The target is pyridoxal phosphate homeostasis protein.

Target sequence: MSGSVAERLASVRERVAAACARAGRPVESVTLVAVSKLKPADLIREAYAAGQRDFGENYAQELRDKAAELEDLEGLRWHAIGALQTNKVKYVARAAGAFHALDRLEVARELSKRREGAPPLPVYVEVNVGGESTKSGRRPTRSASSWMRSAPCRPPGGGADGAAAPTEEEARARADFQALRELARVHGLPGLSMGTTHDFEWAIEEGATVVRVGTAIFGERALKSP

Starting nanobody, numbered sequentially along the chain: DVQLVESGGGLVQAGGSLRLSCAASGFTFAYFDMYWGRQAPGKGREWVSFIDKNGFYIAYASSVKGRFTISRDNAKNTLYLQMNNLKPEDTALYYCAKQNNGHISPGAESWGQGTQVTVSS

Modelled complex:
């Protein structure tokens, strides 16, 4: 009957739990980030009232503005999930609780500088695993690893019982997730921020510790009508 | 009301150890990142060690890395700091802090009153 934010959030949480169960993982091993880019603050308040505490924003100034507008919401954690130019670091450095797109040491140094006197910001290093270009553009991660301490990810539980082969889309997504997992393992970074609205269950089965889901929670906003 | 109550401080000789505890109440402890800070005589506050809500991300100030260990017990609403190989420069009032929304400006965080640690040479 309805598609309220609370109902859609509950549905996504059930899907997260089911994927965790299939992978033999506790549900608390996965953080659901509700991606709220371009959504009004009142939808964020609805998700918060339904228990959501982790929200993701792609755009640095939008994150700053929403963090200020929603400062009354205790325990809300902002995730900066979009690429970040050095001159935009000021907008997120003291408002975000995590950054998911670290791709350059200059950004990492600017984050540290702007947070001087405070604990460092948890970060996830962005890597490019798609496209078969080989010798992927692995970013220097050594300074970032000093800011993140990871818990071991549980290995995936039990195999499939021989069900139908996955589609090409599923196979490609899983290959990308597996490549990310291996790169993180090699560098001692078992935190894995991967998986979105269309593939987060596969990402969880491949070891994701953070999934970023927007449309399935917030829907597409229709044009206003009187 | 948020309450953060530190204990376990005291006088110890250089090279010694202390274990600090912070009992938390008035909020859902498991939903918040926490850290230990300290304030030495005549100096400003500085962070010492940080732990995220799940215990997965942990960080230390360079001056204490390798000597101090932060931990949390979400079932007991308690934050801990194991301090080993203490030095006179570790002498300070130690307090725990609740981070709020990742915001780190003054007034955005809640602090305990602290427990005194004094390290004699």
């Amino acid at each position: 009957m309805s598609g309220s934010v609370a109902e859609r959030l509950a549905s996504v949480r059930e899907r997260v739990a089911a994927a965790c169960a299939r992978a033999g993982r506790p549900v608390e091993s996965v953080t659901l980030v509700a991606v709220s880019k371009l959504k009004p603050a009142d939808l964020i308040r609805e998700a918060y009232a339904a228990g959501q505490r982790d929200f993701g924003e792609n755009y640095a100034q939008e994150l700053r503005d929403k963090a200020a507008e929603l400062e009354d919401l205790e325990g809300l954690r902002w995730h900066a999930i979009g690429a970040l130019q050095t001159n935009k670091v000021k907008y997120v450095a003291r408002a975000a609780g995590a950054f998911h797109a670290l791709d350059r040491l200059e950004v990492a140094r600017e984050l540290s500088k702007r947070r001087e006197g405070a604990p460092p910001l948890p970060v996830y290093v962005e890597v490019n695993v798609g496209g078969e270009s080989t010798k992927s553009g692995r970013r220097p991660t050594r300074s970032a690893s000093s800011w993140m301490r990871s818990a071991p990810c549980r290995p995936p539980g039990g195999g499939a019982d021989g069900a139908a082969a996955p589609t090409e889309e599923e196979a490609r997504a899983r290959a990308d997730f597996q490549a990310l997992r291996e790169l993180a393992r090699v560098h001692g970074l078992p935190g894995l921020s991967m998986g979105t609205t269309h593939d987060f269950e596969w990402a969880i089965e491949e070891g994701a510790t953070v999934v970023r889901v927007g449309t399935a929670i917030f829907g597409e906003r229709a044009l206003k009508s009187p | 009301d948020v309450q953060l109550v530190e204990s376990g401080g005291g006088l110890v000789q250089a090279g010694g150890s202390l274990r600090l505890s912070c009992a938390a109440s008035g909020f859902t402890f498991a939903y918040f990142d926490m850290y230990w800070g300290r304030q030495a005589p005549g100096k400003g506050r500085e962070w010492v060690s940080f732990i995220d809500k799940n215990g997965f991300y942990i960080a230390y100030a360079s001056s204490v890395k390798g000597r101090f260990t932060i931990s949390r017990d979400n079932a007991k609403n308690t934050l801990y700091l194991q301090m080993n190989n203490l030095k006179p420069e570790d002498t300070a009032l130690y307090y725990c802090a609740k981070q709020n929304n990742g915001h780190i400006s003054p007034g955005a965080e809640s602090w305990g009153q602290g427990t005194q640690v004094t390290v004699s040479s």

All structures and mutation effects here are computed predictions, not measurements.

## Variant 1

The mutations are Y35→L + F56→D + Y57→M + G102→L. Binder Y35 rests on target P119, F56 on target A151, and Y57 on target P122, W147 and M148, while G102 grazes the surface. Relative to the start, predicted affinity is sharply lowered. No reliable pose emerges. Removing several aromatic contacts may be responsible, but no mutation can be singled out.

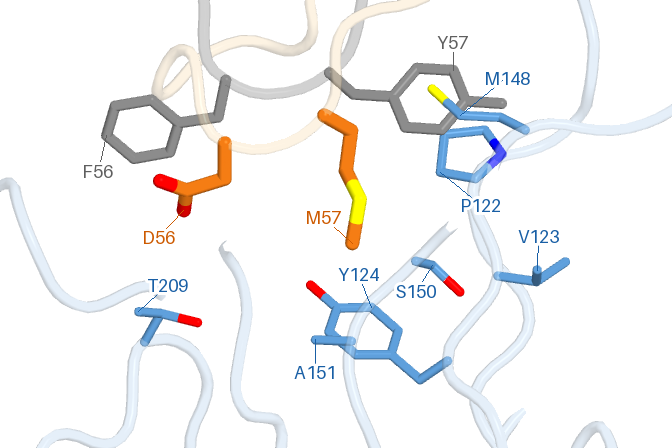
Y57→M and F56→D near target P122, M148 and A151, with old side chains gray, new ones orange and target residues blue. Dashes in these pictures mark polar contacts in a single prediction; the text follows the consensus of the predictions, so the two can differ.

## Variant 2

Y57→F removes the hydroxyl from a CDR2 tyrosine that hydrogen-bonds to the target's W147 backbone. With it in place, predicted binding rises, and this becomes the working design. The ring keeps target P122 and trades W147 and M148 for Y124, suggesting that a nonpolar ring settles better here.

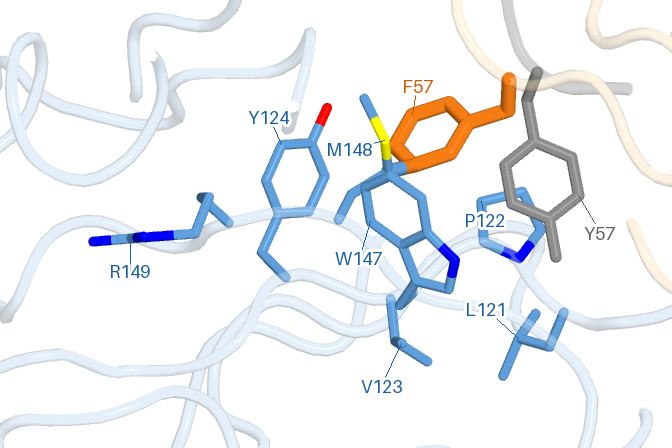
Y57→F among target P122, Y124, W147 and M148.

## Variant 3

Next is D52→W + K53→Y + Q99→G + N101→G. Binder D52 and Q99 only brush the target, K53 forms a salt bridge with target D54, and N101 hydrogen-bonds to the target backbone at G75 and L76. In the prediction, the set appears to compromise binding, and it is dropped. The pose shifts, with binder W52 against target R77, A98 and P122, and binder F50 leaving P122. Crowding by tryptophan is one possible cause.

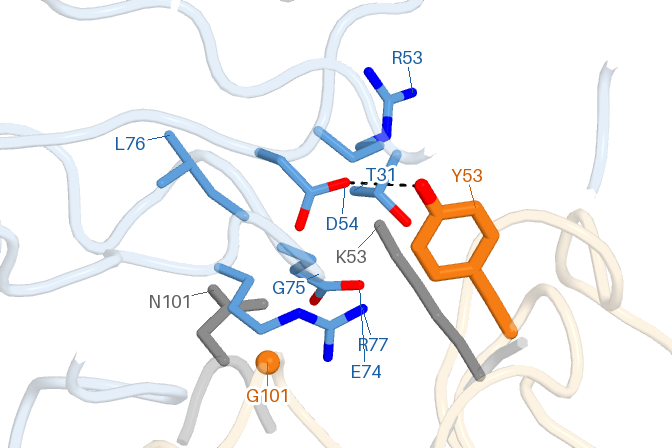
N101→G and K53→Y near target D54, G75, L76 and R77.

## Variant 4

This variant carries D33→N + F57→I + Q99→R + N101→D. Binder D33 pairs with target R77, F57 lies on target P122 and Y124, Q99 skims target R115, and N101 bonds to the target backbone. The combination seems to hurt modelled binding badly and is discarded. In a shifted pose, binder I57 makes little contact, and binder W47 and F50 lose target A118 and P119, respectively. Binder R99 sits near target R115, so charge repulsion may compound the lost packing.

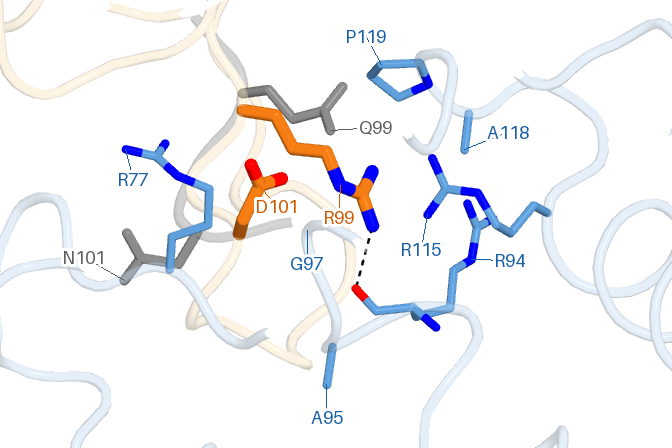
N101→D and Q99→R near target R77, R94, R115 and P119.

## Variant 5

N101→G alone removes the CDR3 side chain bonded to target G75 and L76. The predicted consequence is preserved binding, and the working design stays unchanged. Binder N100 picks up a hydrogen bond to the target's G75 backbone, which may compensate.

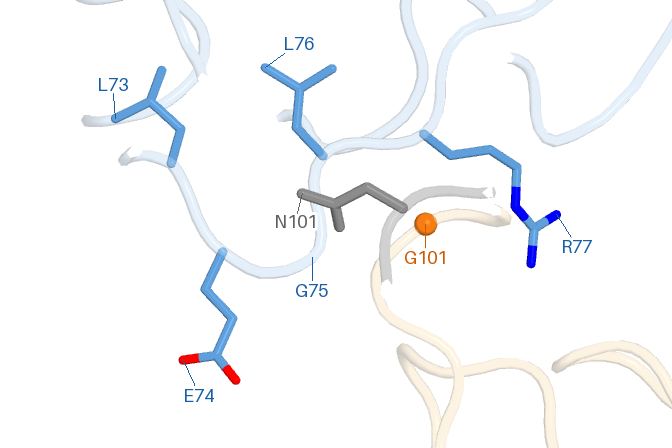
N101→G beside target G75, L76 and R77.

## Variant 6

Y31→A removes a CDR1 ring that leans on target R53. With it installed, the nanobody is expected to be a roughly equivalent binder, and Y31 is retained. Alanine makes no lasting contact, so the ring's packing probably contributes little.

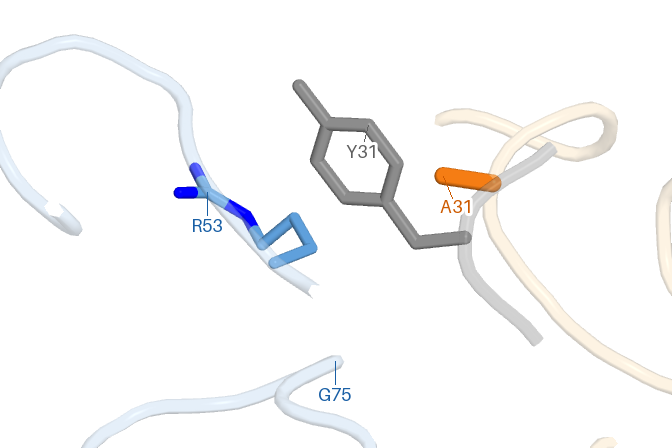
Y31→A near target R53 and G75.

## Variant 7

Consider D52→M, at a CDR2 position that only grazes target R77. Relative to the working design, predicted affinity is raised, and the mutation is kept. Methionine takes over contact with target P122 from binder F50. A flexible hydrophobic chain likely suits this spot better than a carboxylate without a firm partner.

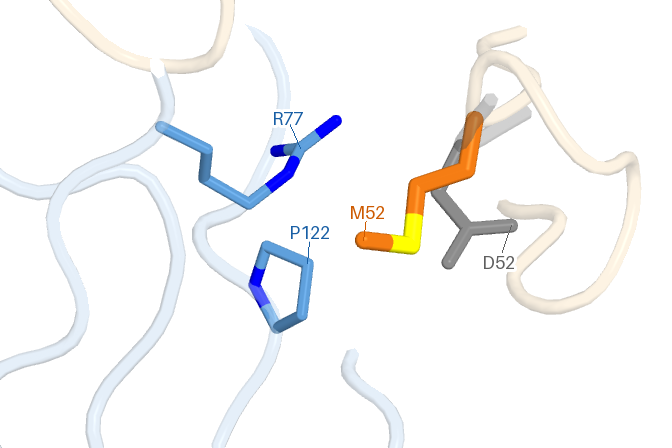
D52→M with target R77 and P122.

## Variant 8

The mutations are T28→D + K53→Y + N101→G + E109→D. Binder T28 and E109 have no stable target contact. Binder K53 pairs with target D54 but lies near the like-charged R77, and binder N101 touches target G75 and R77. With these in place, computed binding rises, and all are carried forward.

The pose shifts. Binder Y53 hydrogen-bonds to target T31 and lies against R77, binder Y31 bonds to that arginine through its backbone, and binder D28 and D109 remain unengaged. Relief of repulsion at binder position 53 is plausible but not isolated. K53→Y + N101→G also appears in variant 3, so the accompanying residues seem to matter.

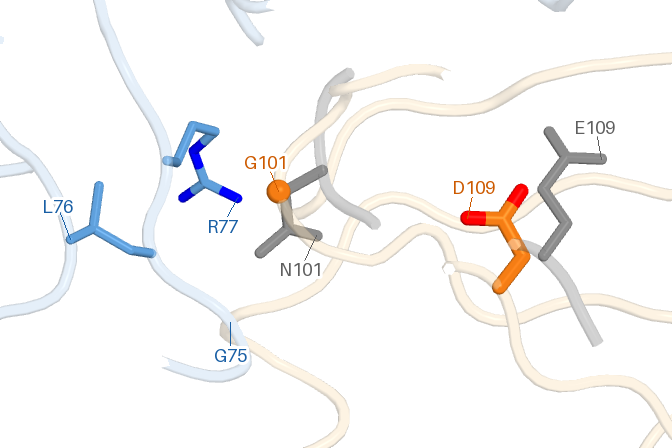
N101→G and E109→D, shown with target G75, L76 and R77.

## Variant 9

G102→R adds a long, positive side chain to a CDR3 residue whose backbone hydrogen-bonds to target R115. As modelled, it appears to compromise binding, so glycine stays. Arginine reaches the target backbone at E71 and L73, but binder K98, N100 and I104 lose their contacts with target E74, G75 and A118, respectively. The disturbance to CDR3 apparently outweighs the new bonds.

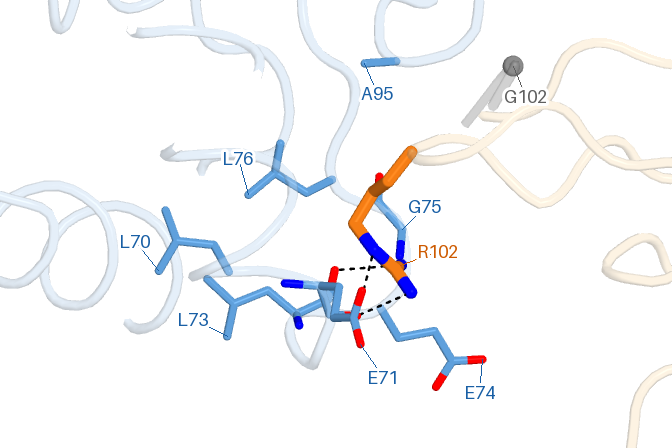
G102→R near target E71, L73 and E74, with the old binder overlaid on the new pose.

## Variant 10

G102→K replaces the same glycine, bonded to target R115, with lysine. This seems to hurt predicted binding and is not kept. Lysine bonds to the target backbone at E71 and L76, while binder N100 again loses target G75 and binder I104 loses target A118. The loop probably cannot house a long cation here without rearranging.

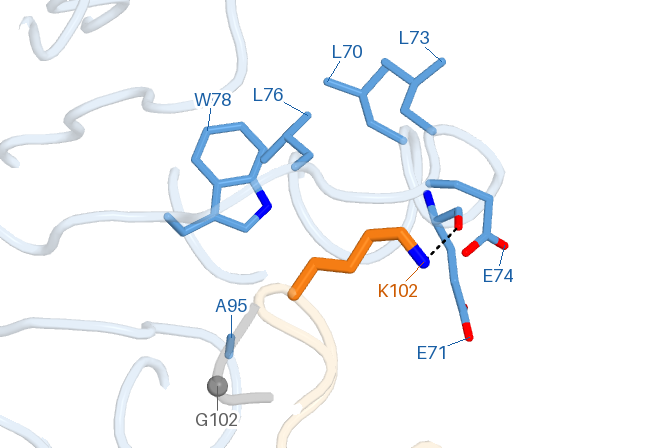
G102→K near target E71, L73 and L76, with the old binder overlaid on the new pose.

## Variant 11

Next is D33→Y + F56→V + N100→T + I104→E. Binder D33 now only brushes target R77 and G97, and F56 covers target P190, G191 and T209. Binder N100 bonds to target G75, and I104 nestles against target R94, R115 and A118. The computed consequence is greatly weakened binding, and the set is dropped. Binder T100 disengages, and V56 keeps only target P190. Binder Y33 gains packing and E104 forms a salt bridge with target R115, but these apparently cannot offset the losses.

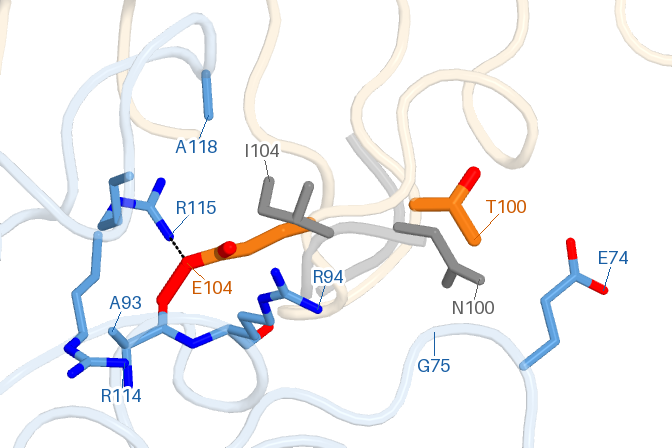
I104→E and N100→T near target G75, R94, R115 and A118.

## Variant 12

D33→N alone neutralizes the CDR1 aspartate lying loosely by target R77. With it installed, the nanobody is predicted to be about as good a binder, and the working design stands. Asparagine also makes only glancing contact, suggesting that the charge is dispensable in this pose. Binder G102 loses its bond to target R115 without evident cost.

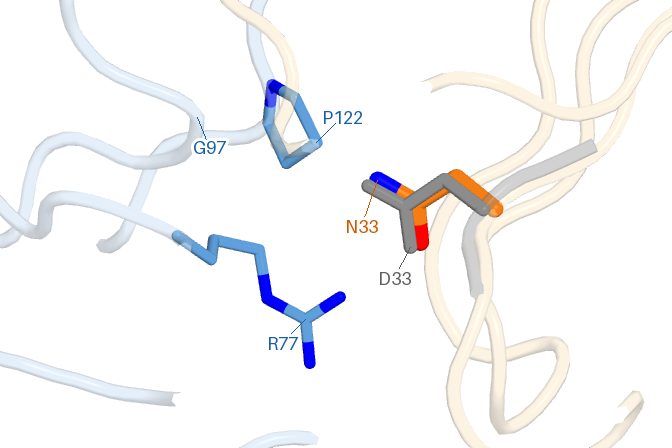
D33→N near target R77, G97 and P122.

## Variant 13

Consider F56→N, which replaces the CDR2 ring covering target P190, G191 and T209. Predicted affinity is neither clearly raised nor lowered, and F56 stays. Asparagine retains only target P190, so the ring's wider coverage is probably peripheral.

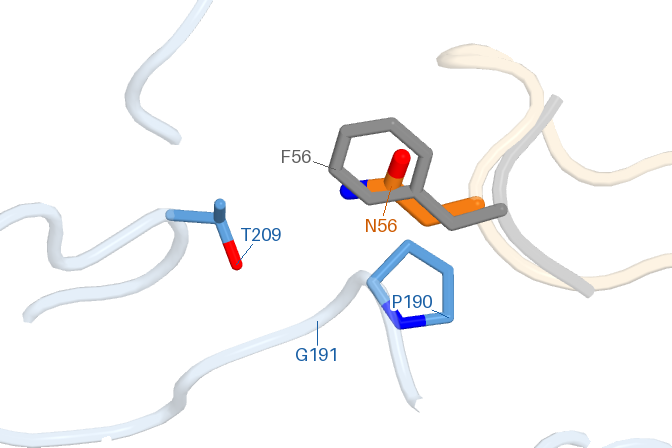
F56→N beside target P190, G191 and T209.

## Variant 14

I104→M changes the CDR3 residue that sits against target R94, R115 and A118 and shares a backbone hydrogen bond with R94. With methionine in place, modelled binding falls, and isoleucine is retained. Methionine touches target R94 and A95 without that bond, and binder K98 loses its salt bridge to target E74. Isoleucine's branched shape seems to matter beyond its hydrophobicity.

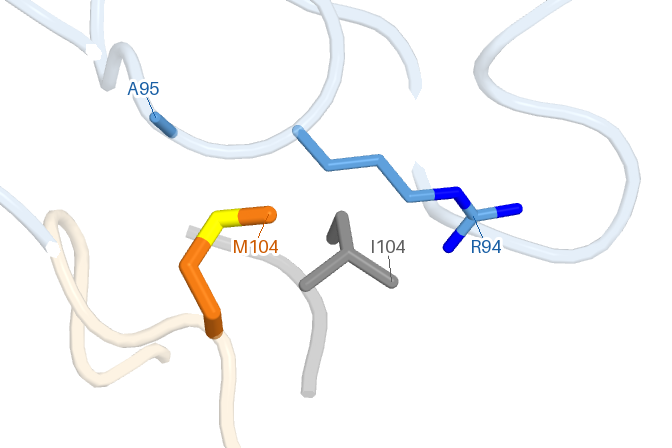
I104→M near target R94 and A95, with the old binder overlaid on the new pose.

## Variant 15

I104→E alone puts a negative charge in place of the isoleucine against target R94, R115 and A118. In the prediction, it appears to compromise binding severely, and it is discarded. The pose shifts, and glutamate merely skims target R64, K90, Y91 and R94. Despite the nearby arginines, this site likely rewards nonpolar packing over charge pairing, which may also help explain variant 11.

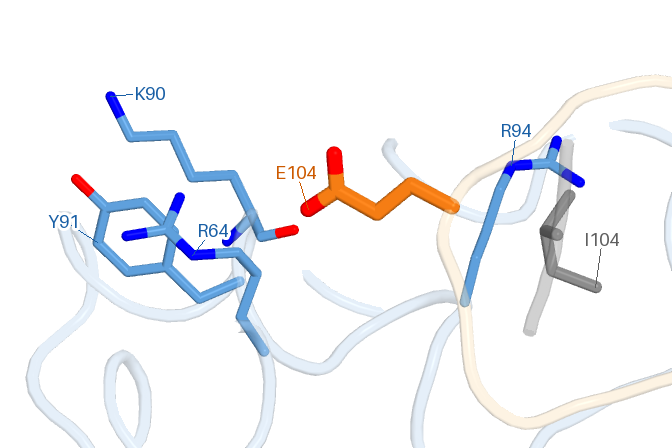
I104→E near target R64, K90, Y91 and R94, with the old binder overlaid on the new pose.

## Final design

The best design is variant 8, which carries T28→D + D52→M + K53→Y + Y57→F + N101→G + E109→D. It is predicted to bind far better than the start, with a confidently modelled interface.

Final sequence: DVQLVESGGGLVQAGGSLRLSCAASGFDFAYFDMYWGRQAPGKGREWVSFIMYNGFFIAYASSVKGRFTISRDNAKNTLYLQMNNLKPEDTALYYCAKQNGGHISPGADSWGQGTQVTVSS

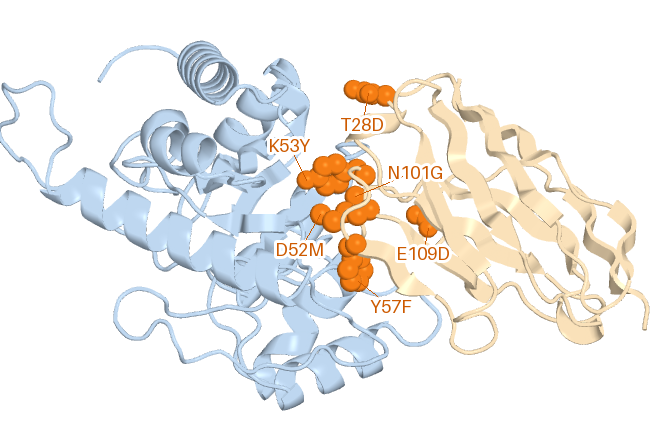
The final complex, with the target pale blue, the binder pale orange and side chains that differ from the start as orange spheres.

The predictions favor a hydrophobic face against the target's proline-rich stretch from A118 to P122, built from binder Y35, W47, F50, F57 and A59. The individually supported gains both lie in this region: phenylalanine at binder position 57 and methionine at 52. Tyrosine at 53 fits against target T31 and R77, though its benefit is seen only in combination.

In CDR3, they favor isoleucine at 104, against target R94, R115 and A118, and glycine at 102, with binder K98 and N100 holding target E74 and G75. Binder positions 31, 33, 56 and 101 each tolerate the single mutation tried. The predictions argue against long positive side chains at 102, methionine or especially glutamate at 104 and, less certainly, giving up the ring at 57.